The target was the transposase IS200-like domain-containing protein.

Target sequence: MNSQTSKVYLFIHVITCVKNKEPLLTKPVRTVLFAHIKKHATENGINVLSVNGTDDHMHIVVQMMPTQNLAQIMKSIRTDSSAWINDGNFIKSHFEWEEGFAALSVSPSGIKQVLDYLEKQEEHHKTKTLESELEVFQKIQI

Starting nanobody binder, numbered sequentially along the chain: EVQLVESGGGLVQAGGSLRLSCVASGIGAGSNLMAWYRQPPGNERDWVATIRGSDTYYADSVKGRFTVSRDNAKNTLYLQMNSLEPEDTATYYCWDGKNDIWGQGTLVTVSS

This is the structural model for those sequences.
């Protein structure tokens, strides 16, 4: 399959949580971490459209090529980001991502709404908990 | 034990400028990741600005008006605040990420 001549619009919205929901991603920490994740992704051919989050979790939206594997993308991002935080001694605690992640496909017509949602993640968490956000993902029945 | 001491706060007219300093001392001073927060009267602490190495990051409410910088030789973090507004009135704190410690704060009052 020649992915360069195909018109493929695969958008995935992923949520990944800090291990044990520890609130280690304070504003200063997540600001530098998300900048690093975008840079790492670009350097590795991963098209990250948006990344944001709160103290205990991260939302990331990727546009995938048909030759890419979501599990490998997320392993690359999560392994690199946790190592980067720990090696940099940015925080007192040891940082780990919780095992596993939640992911939903996003339609091309819905992508703008999802990107707007990520942009306002801190505002959303003034009125919503992580569990209420995950409830949308957990209620999807096929 | 690392200690953080802020200074440079005071009373200033709207439209004015102030420069805050945060001196870090003790064994382990000079964290790579440091930040400024502020606590308006009767409110929670809000993030203002972050510095990591040479990279700087700002809250939307202060972007373009505030500049964070540091002098590693003096273990001093600075916050240059320009075009101050009454809404900037708060106690300003510096935070050290590696040690997870705060300074005592310095009060900034912006009069209309």
């Amino acid at each position: 399959m020649n992915s360069q001549t195909s018109k493929v619009y695969l958008f995935i919205h992923v949520i990944t949580c800090v291990k044990n929901k520890e609130p280690l991603l304070t504003k200063p920490v997540r600001t530098v971490l998300f900048a690093h994740i975008k840079k790492h992704a670009t350097e590795n051919g991963i098209n990250v459209l948006s990344v944001n989050g709160t103290d205990d979790h991260m939302h990331i939206v990727v546009q995938m090529m048909p030759t890419q594997n979501l599990a490998q993308i997320m392993k690359s991002i999560r392994t690199d980001s946790s190592a980067w935080i720990n090696d940099g001694n940015f925080i007192k605690s040891h940082f780990e991502w919780e095992e596993g992640f939640a992911a939903l496909s996003v339609s091309p017509s819905g992508i703008k709404q999802v990107l707007d949602y990520l942009e306002k993640q801190e505002e959303h968490h003034k009125t919503k908990t992580l569990e209420s956000e995950l409830e949308v993902f957990q209620k999807i029945q096929i | 034990e690392v200690q953080l001491v802020e200074s440079g706060g005071g009373l200033v007219q709207a439209g004015g400028s102030l420069r805050l300093s945060c001196v870090a001392s003790g064994i382990g001073a000079g964290s790579n990741l440091m930040a400024w927060y502020r606590q308006p009267p009767g409110n929670e602490r809000d993030w203002v600005a972050t510095i990591r190495g040479s990279d700087t990051y700002y809250a939307d409410s202060v972007k373009g008006r505030f500049t964070v910088s540091r002098d590693n030789a003096k273990n001093t973090l600075y916050l240059q605040m320009n075009s101050l507004e009454p809404e900037d009135t708060a106690t300003y704190y510096c935070w050290d990420g590696k040690n997870d410690i705060w300074g005592q704060g310095t009060l900034v009052t912006v009069s209309s």

All structures and binding outcomes described here were computed rather than measured.

The first variant was L33E/G97A. Binder L33, in CDR1, packed against target V29, V32 and F90, while G97, in CDR3, grazed target F90, I91 and K92; the mutations thus changed both loops. With L33->E/G97->A in place, the binder was predicted to fall far short of the starting design. No reliable pose emerged, possibly because a charge had been placed against nonpolar side chains.

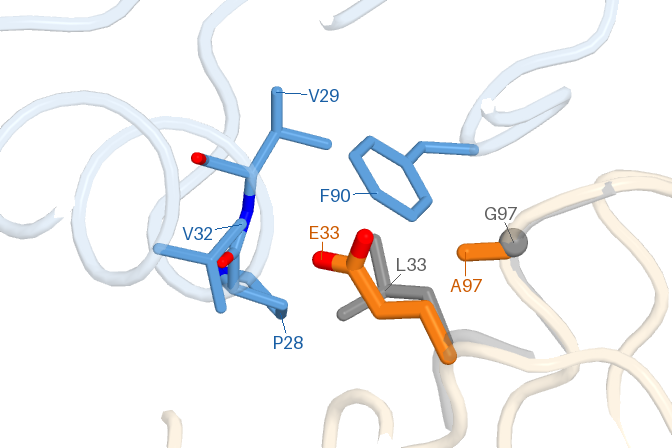
L33->E/G97->A overlaid on the earlier pose near target V29, V32 and F90, with old side chains gray, new ones orange and target residues blue. The close-ups each come from a single predicted structure, whose polar contacts are dashed; the description keeps to bonds found in a majority of the models.

L33->D/Y57->V altered the same leucine and a CDR2 tyrosine that lay against the helical target residues T31, V32 and A35. This variant lost much of its predicted affinity. It could not be placed confidently, perhaps because both mutations removed surface that had covered target V32.

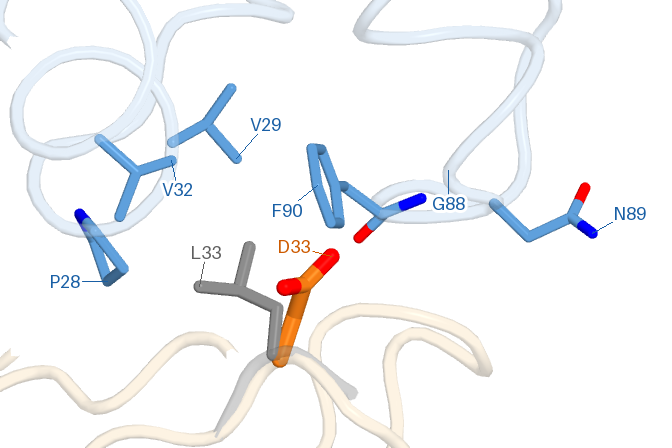
L33->D overlaid on the earlier pose near target V29, V32 and F90.

L33->D/A35->M paired the aspartate with a mutation of binder A35, which touched target P28. When it was modeled, the stability of the complex was about unchanged, and the starting design was retained. The pose shifted: D33 hydrogen-bonded to the target N89 backbone, both new residues met target F90, and binder D46 formed a salt bridge with target K27. These contacts may have compensated for losing the leucine.

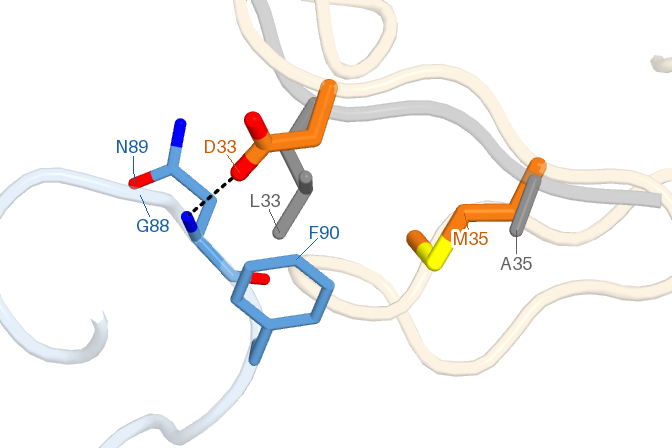
L33->D/A35->M near target G88, N89 and F90, with the old binder overlaid on the new pose.

A35->D/T50->K/Y57->A/D100->Y replaced two binder contacts with target P28, the CDR2 tyrosine, and an aspartate touching target K92. Binding was predicted to be severely compromised. No dependable pose was found; two charges beside the nonpolar proline ring may have contributed.

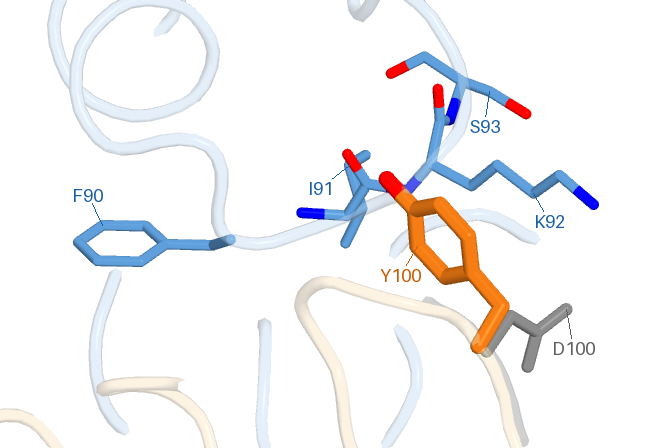
D100->Y overlaid on the earlier pose near target I91 and K92.

L33->Q/Y57->H/G97->R/D100->N changed residues facing both the target helix around V32 and the target loop from F90 to K92. It yielded a far looser binder in the calculations. Without a credible pose, the loss could not be traced to particular contacts.

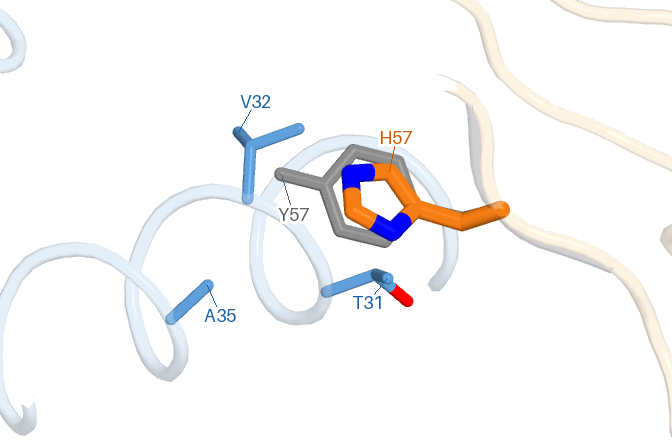
Y57->H overlaid on the earlier pose near target T31, V32 and A35.

R52->F/G53->R altered CDR2, where R52 rested against target V32, W84 and F90, and G53 made no persistent contact. With this pair in place, the binder was predicted to outbind the starting design by a wide margin, and it became the best design so far. F52 touched the same three residues, whereas R53 found no steady partner. An aromatic ring plausibly suited this hydrophobic patch better than a charged arginine, although neither mutation was tested alone.

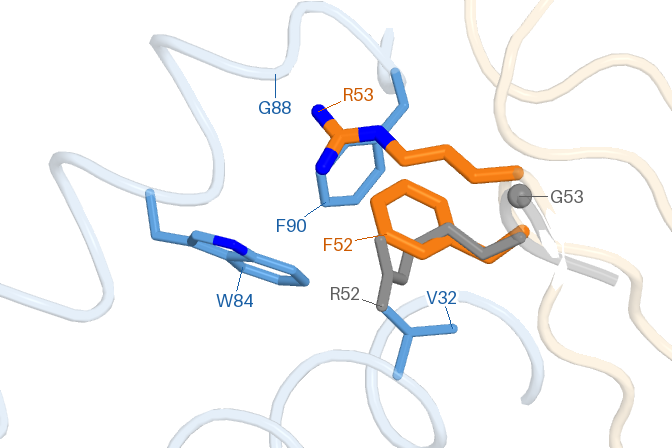
R52->F/G53->R with target V32, W84 and F90.

G28->N/L33->I/F52->H/R53->G was built on that design, in which L33 contacted target P28, V29, V32 and F90, F52 covered the hydrophobic patch, and binder G28 and R53 had no steady partners. The variant gained predicted affinity and was carried forward as the best design so far. I33 kept the packing and added a backbone hydrogen bond with target N89. H52 gave up target W84 but retained V32 and F90 and hydrogen-bonded to the G88 backbone. Binder S31 also bonded to target N89, while CDR3 lost backbone bonds from G97 to target K92 and from K98 to target F90. The new bonds to the loop may have outweighed those lost.

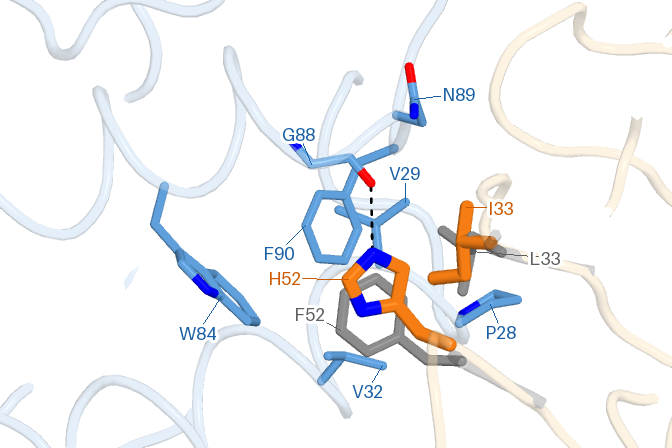
L33->I/F52->H with target V32, G88, N89 and F90.

S31->L/T50->E/Y57->F/K98->R changed two binder contacts with target N89 (S31 and K98) and two with the helix (T50 and Y57). When it was modeled, the complex was destabilized relative to the best design so far. F57 preserved the tyrosine's contacts and E50 touched target P28 and T31, but L31 could not replace the serine's hydrogen bond and R98 only brushed target N89. Binder I33 also lost target P28, V29 and its backbone bond, suggesting a loosened CDR1.

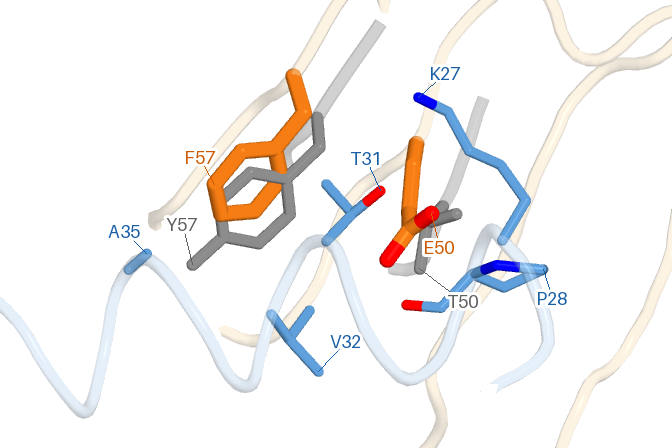
Y57->F/T50->E with target P28, T31, V32 and A35.

S31->G/T50->I/Y57->M/K98->R varied the same four loop and helix contacts. Binding was expected to be greatly weakened. The binder moved, bringing I50 onto target V32 and M57 onto target A35, H36, K39 and W84. The new packing apparently did not make up for the lost bonds from binder residues 31 and 33 to target N89.

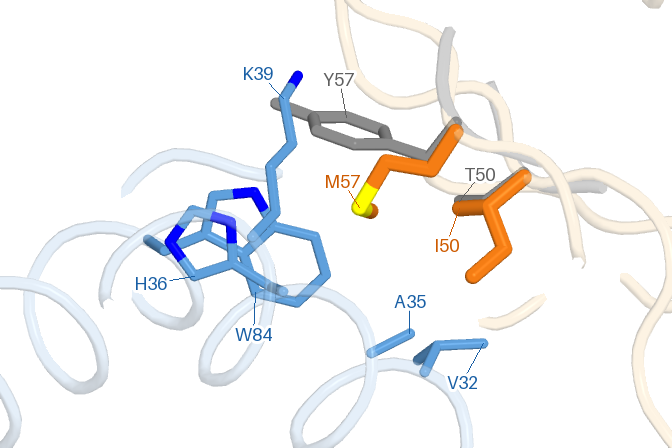
Y57->M/T50->I near target V32, H36 and W84, with the old binder overlaid on the new pose.

S31->R/W95->F/G97->K/K98->E mutated three binder residues along the target loop, together with W95, which lay on target P28. It yielded a far weaker predicted binder. No pose was well defined, and the long charged side chains may have fitted poorly against the loop.

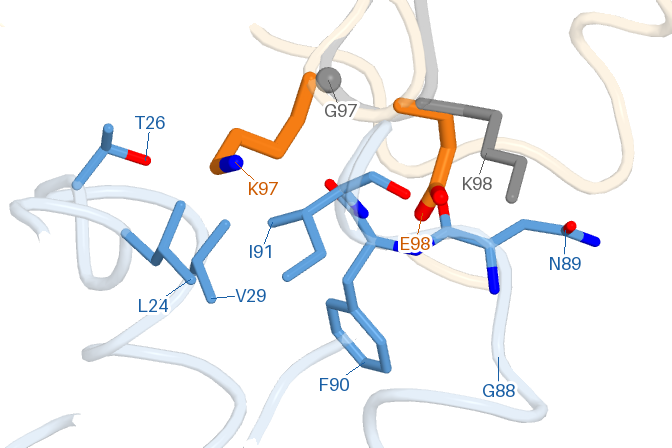
K98->E/G97->K overlaid on the earlier pose near target N89, F90 and I91.

N32->L/I33->W/A35->I/N99->E enlarged two binder residues touching target P28, and replaced N32 and N99, which skimmed target N89 and K92, respectively. With these in place, the modeled binder greatly underperformed the best design so far. Its position was uncertain, with crowding at binder positions 33 and 35 one possible cause.

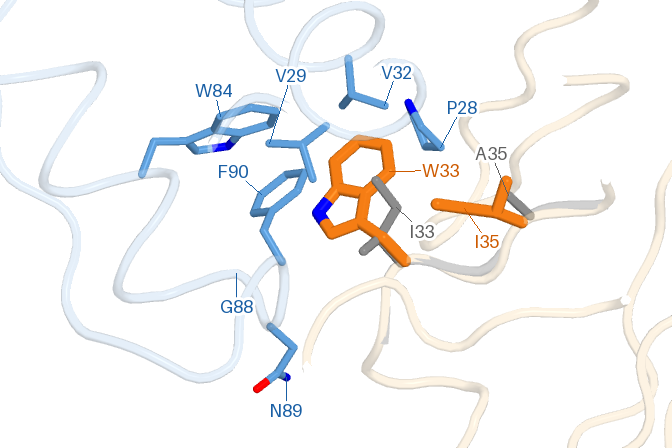
I33->W/A35->I overlaid on the earlier pose near target P28, V32 and F90.

N32->D/T50->D placed aspartates at a marginal contact with target N89 and a packing contact with target P28. The variant's computed affinity dropped sharply. In a shifted pose, D50 met target V32 and binder E44 formed a salt bridge with target K27, but I33 lost its hold on target P28, V29 and N89. A carboxylate may have been poorly accommodated beside the proline.

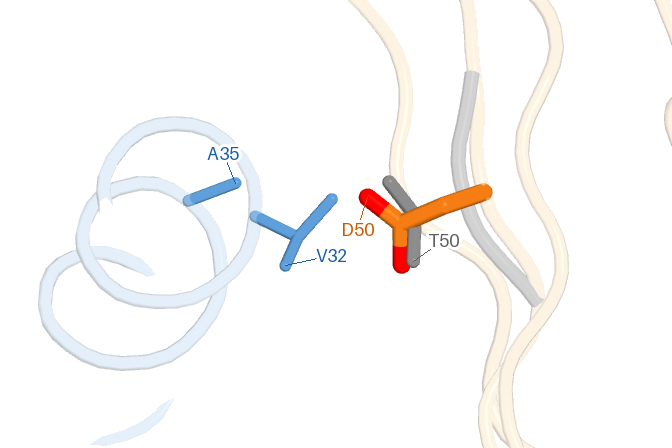
T50->D near target V32 and A35, with the old binder overlaid on the new pose.

N32->D/I33->M combined the first of those aspartates with a mutation of the isoleucine that spanned the target helix and loop. When it was modeled, the complex was strongly destabilized. M33 kept most contacts and CDR3 gained some with target K92, but both M33 and H52 lost target V32. This hinted that covering the valine mattered, although such modest changes did not fully explain the large loss.

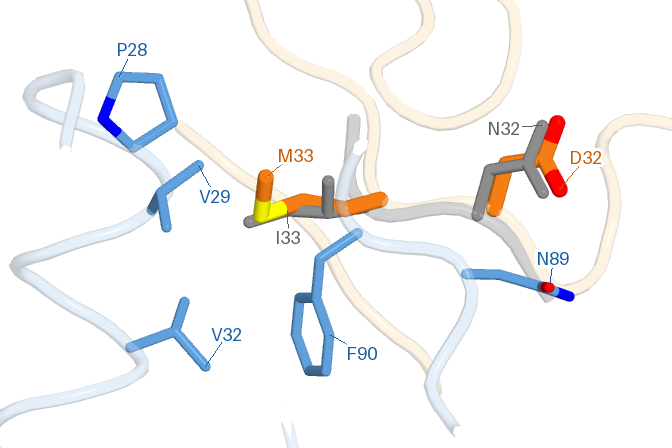
I33->M/N32->D with target P28, V32, N89 and F90.

I33->S/T50->N/H52->P/N99->P replaced both binder residues shared by target V32 and F90, along with a contact to target P28 and a slight one to K92. Binding was predicted to be heavily compromised. The pose changed, S33 only grazed target N89, and the other new residues made no lasting contact. Loss of the central hydrophobic packing was a likely cause.

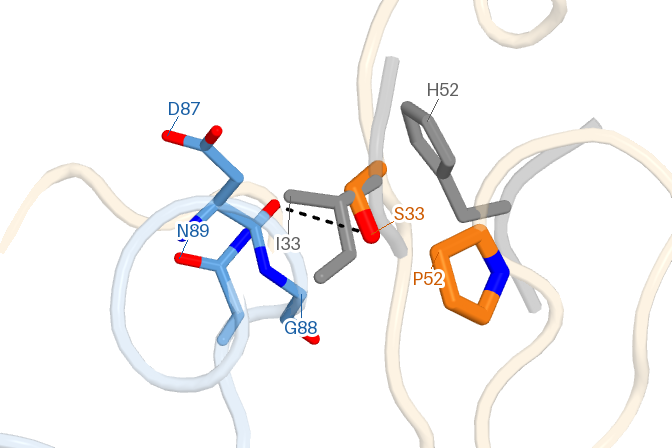
I33->S/H52->P near target D87, G88 and N89, with the old binder overlaid on the new pose.

S31->E/N32->D/Y57->T/G97->Y altered two binder residues beside target N89, the tyrosine on the helix and the glycine near target F90. It yielded a much looser computed binder. No convincing pose remained, perhaps reflecting lost helix packing or added bulk against the loop.

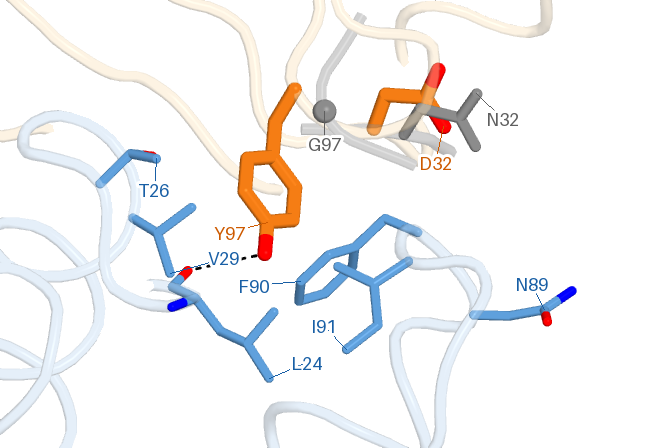
G97->Y/N32->D overlaid on the earlier pose near target V29, N89 and F90.

Y57->A/G97->S removed the ring lying on target T31, V32 and A35 and added a small side chain beside the loop. With both in place, the binder was predicted to trail far behind the best design so far. A57 scarcely reached target T31. S97 hydrogen-bonded to the target F90 backbone, but binder S31, I33 and H52 all lost their bonds to the loop, suggesting that the disturbance spread across the interface.

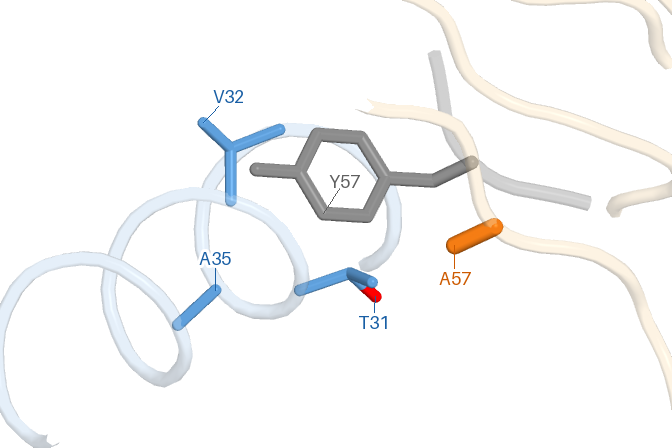
Y57->A with target T31, V32 and A35.

I33->T/W95->V shrank two binder side chains that met on target P28. The variant suffered a large loss of predicted affinity. T33 retained only the proline contact, V95 hardly reached it, and binder S31 and H52 lost their hydrogen bonds. Extra loop contacts by binder K98 apparently could not offset the reduced packing.

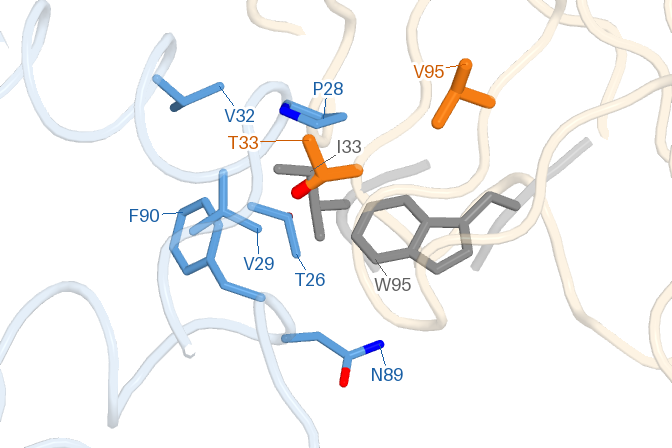
I33->T/W95->V with target P28, V29, V32 and F90.

The best design overall came from the G28->N/L33->I/F52->H/R53->G variant. It differed from the start by G28->N/L33->I/R52->H and was predicted to bind far more strongly, with a confidently modeled interface.

Final sequence: EVQLVESGGGLVQAGGSLRLSCVASGINAGSNIMAWYRQPPGNERDWVATIHGSDTYYADSVKGRFTVSRDNAKNTLYLQMNSLEPEDTATYYCWDGKNDIWGQGTLVTVSS

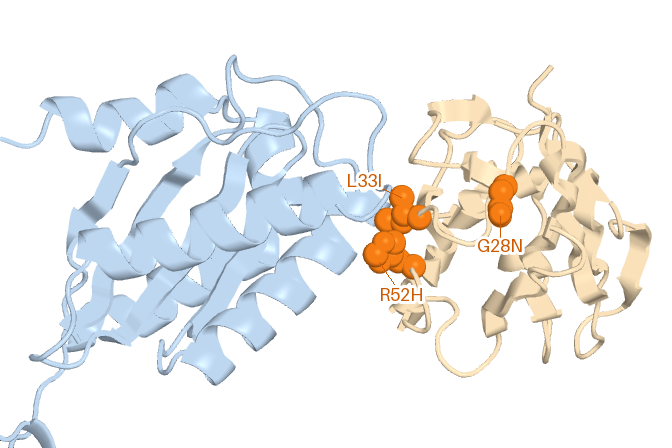
The final complex, with the target pale blue, the binder pale orange and side chains that differ from the start as orange spheres.

The predictions favored a binder that covered target P28, V29, V32 and F90 while hydrogen-bonding to the adjoining loop. Binder position 33 was best served by a medium-sized, branched hydrophobic residue, and position 52 by a ring, with histidine also able to bond to the target G88 backbone. Binder Y57 supplied aromatic packing on the helix, and binder A35, Y37, W47, T50 and W95 surrounded target P28. The small polar S31 and the backbone of K98 held target N89 and K92, respectively.

The predictions generally disfavored polar or oversized residues at binder position 33, charges at 50, smaller residues at 57 and replacement of G97, although D33 was tolerated alongside M35 in a different pose. Because every variant combined mutations, these preferences remained inferences.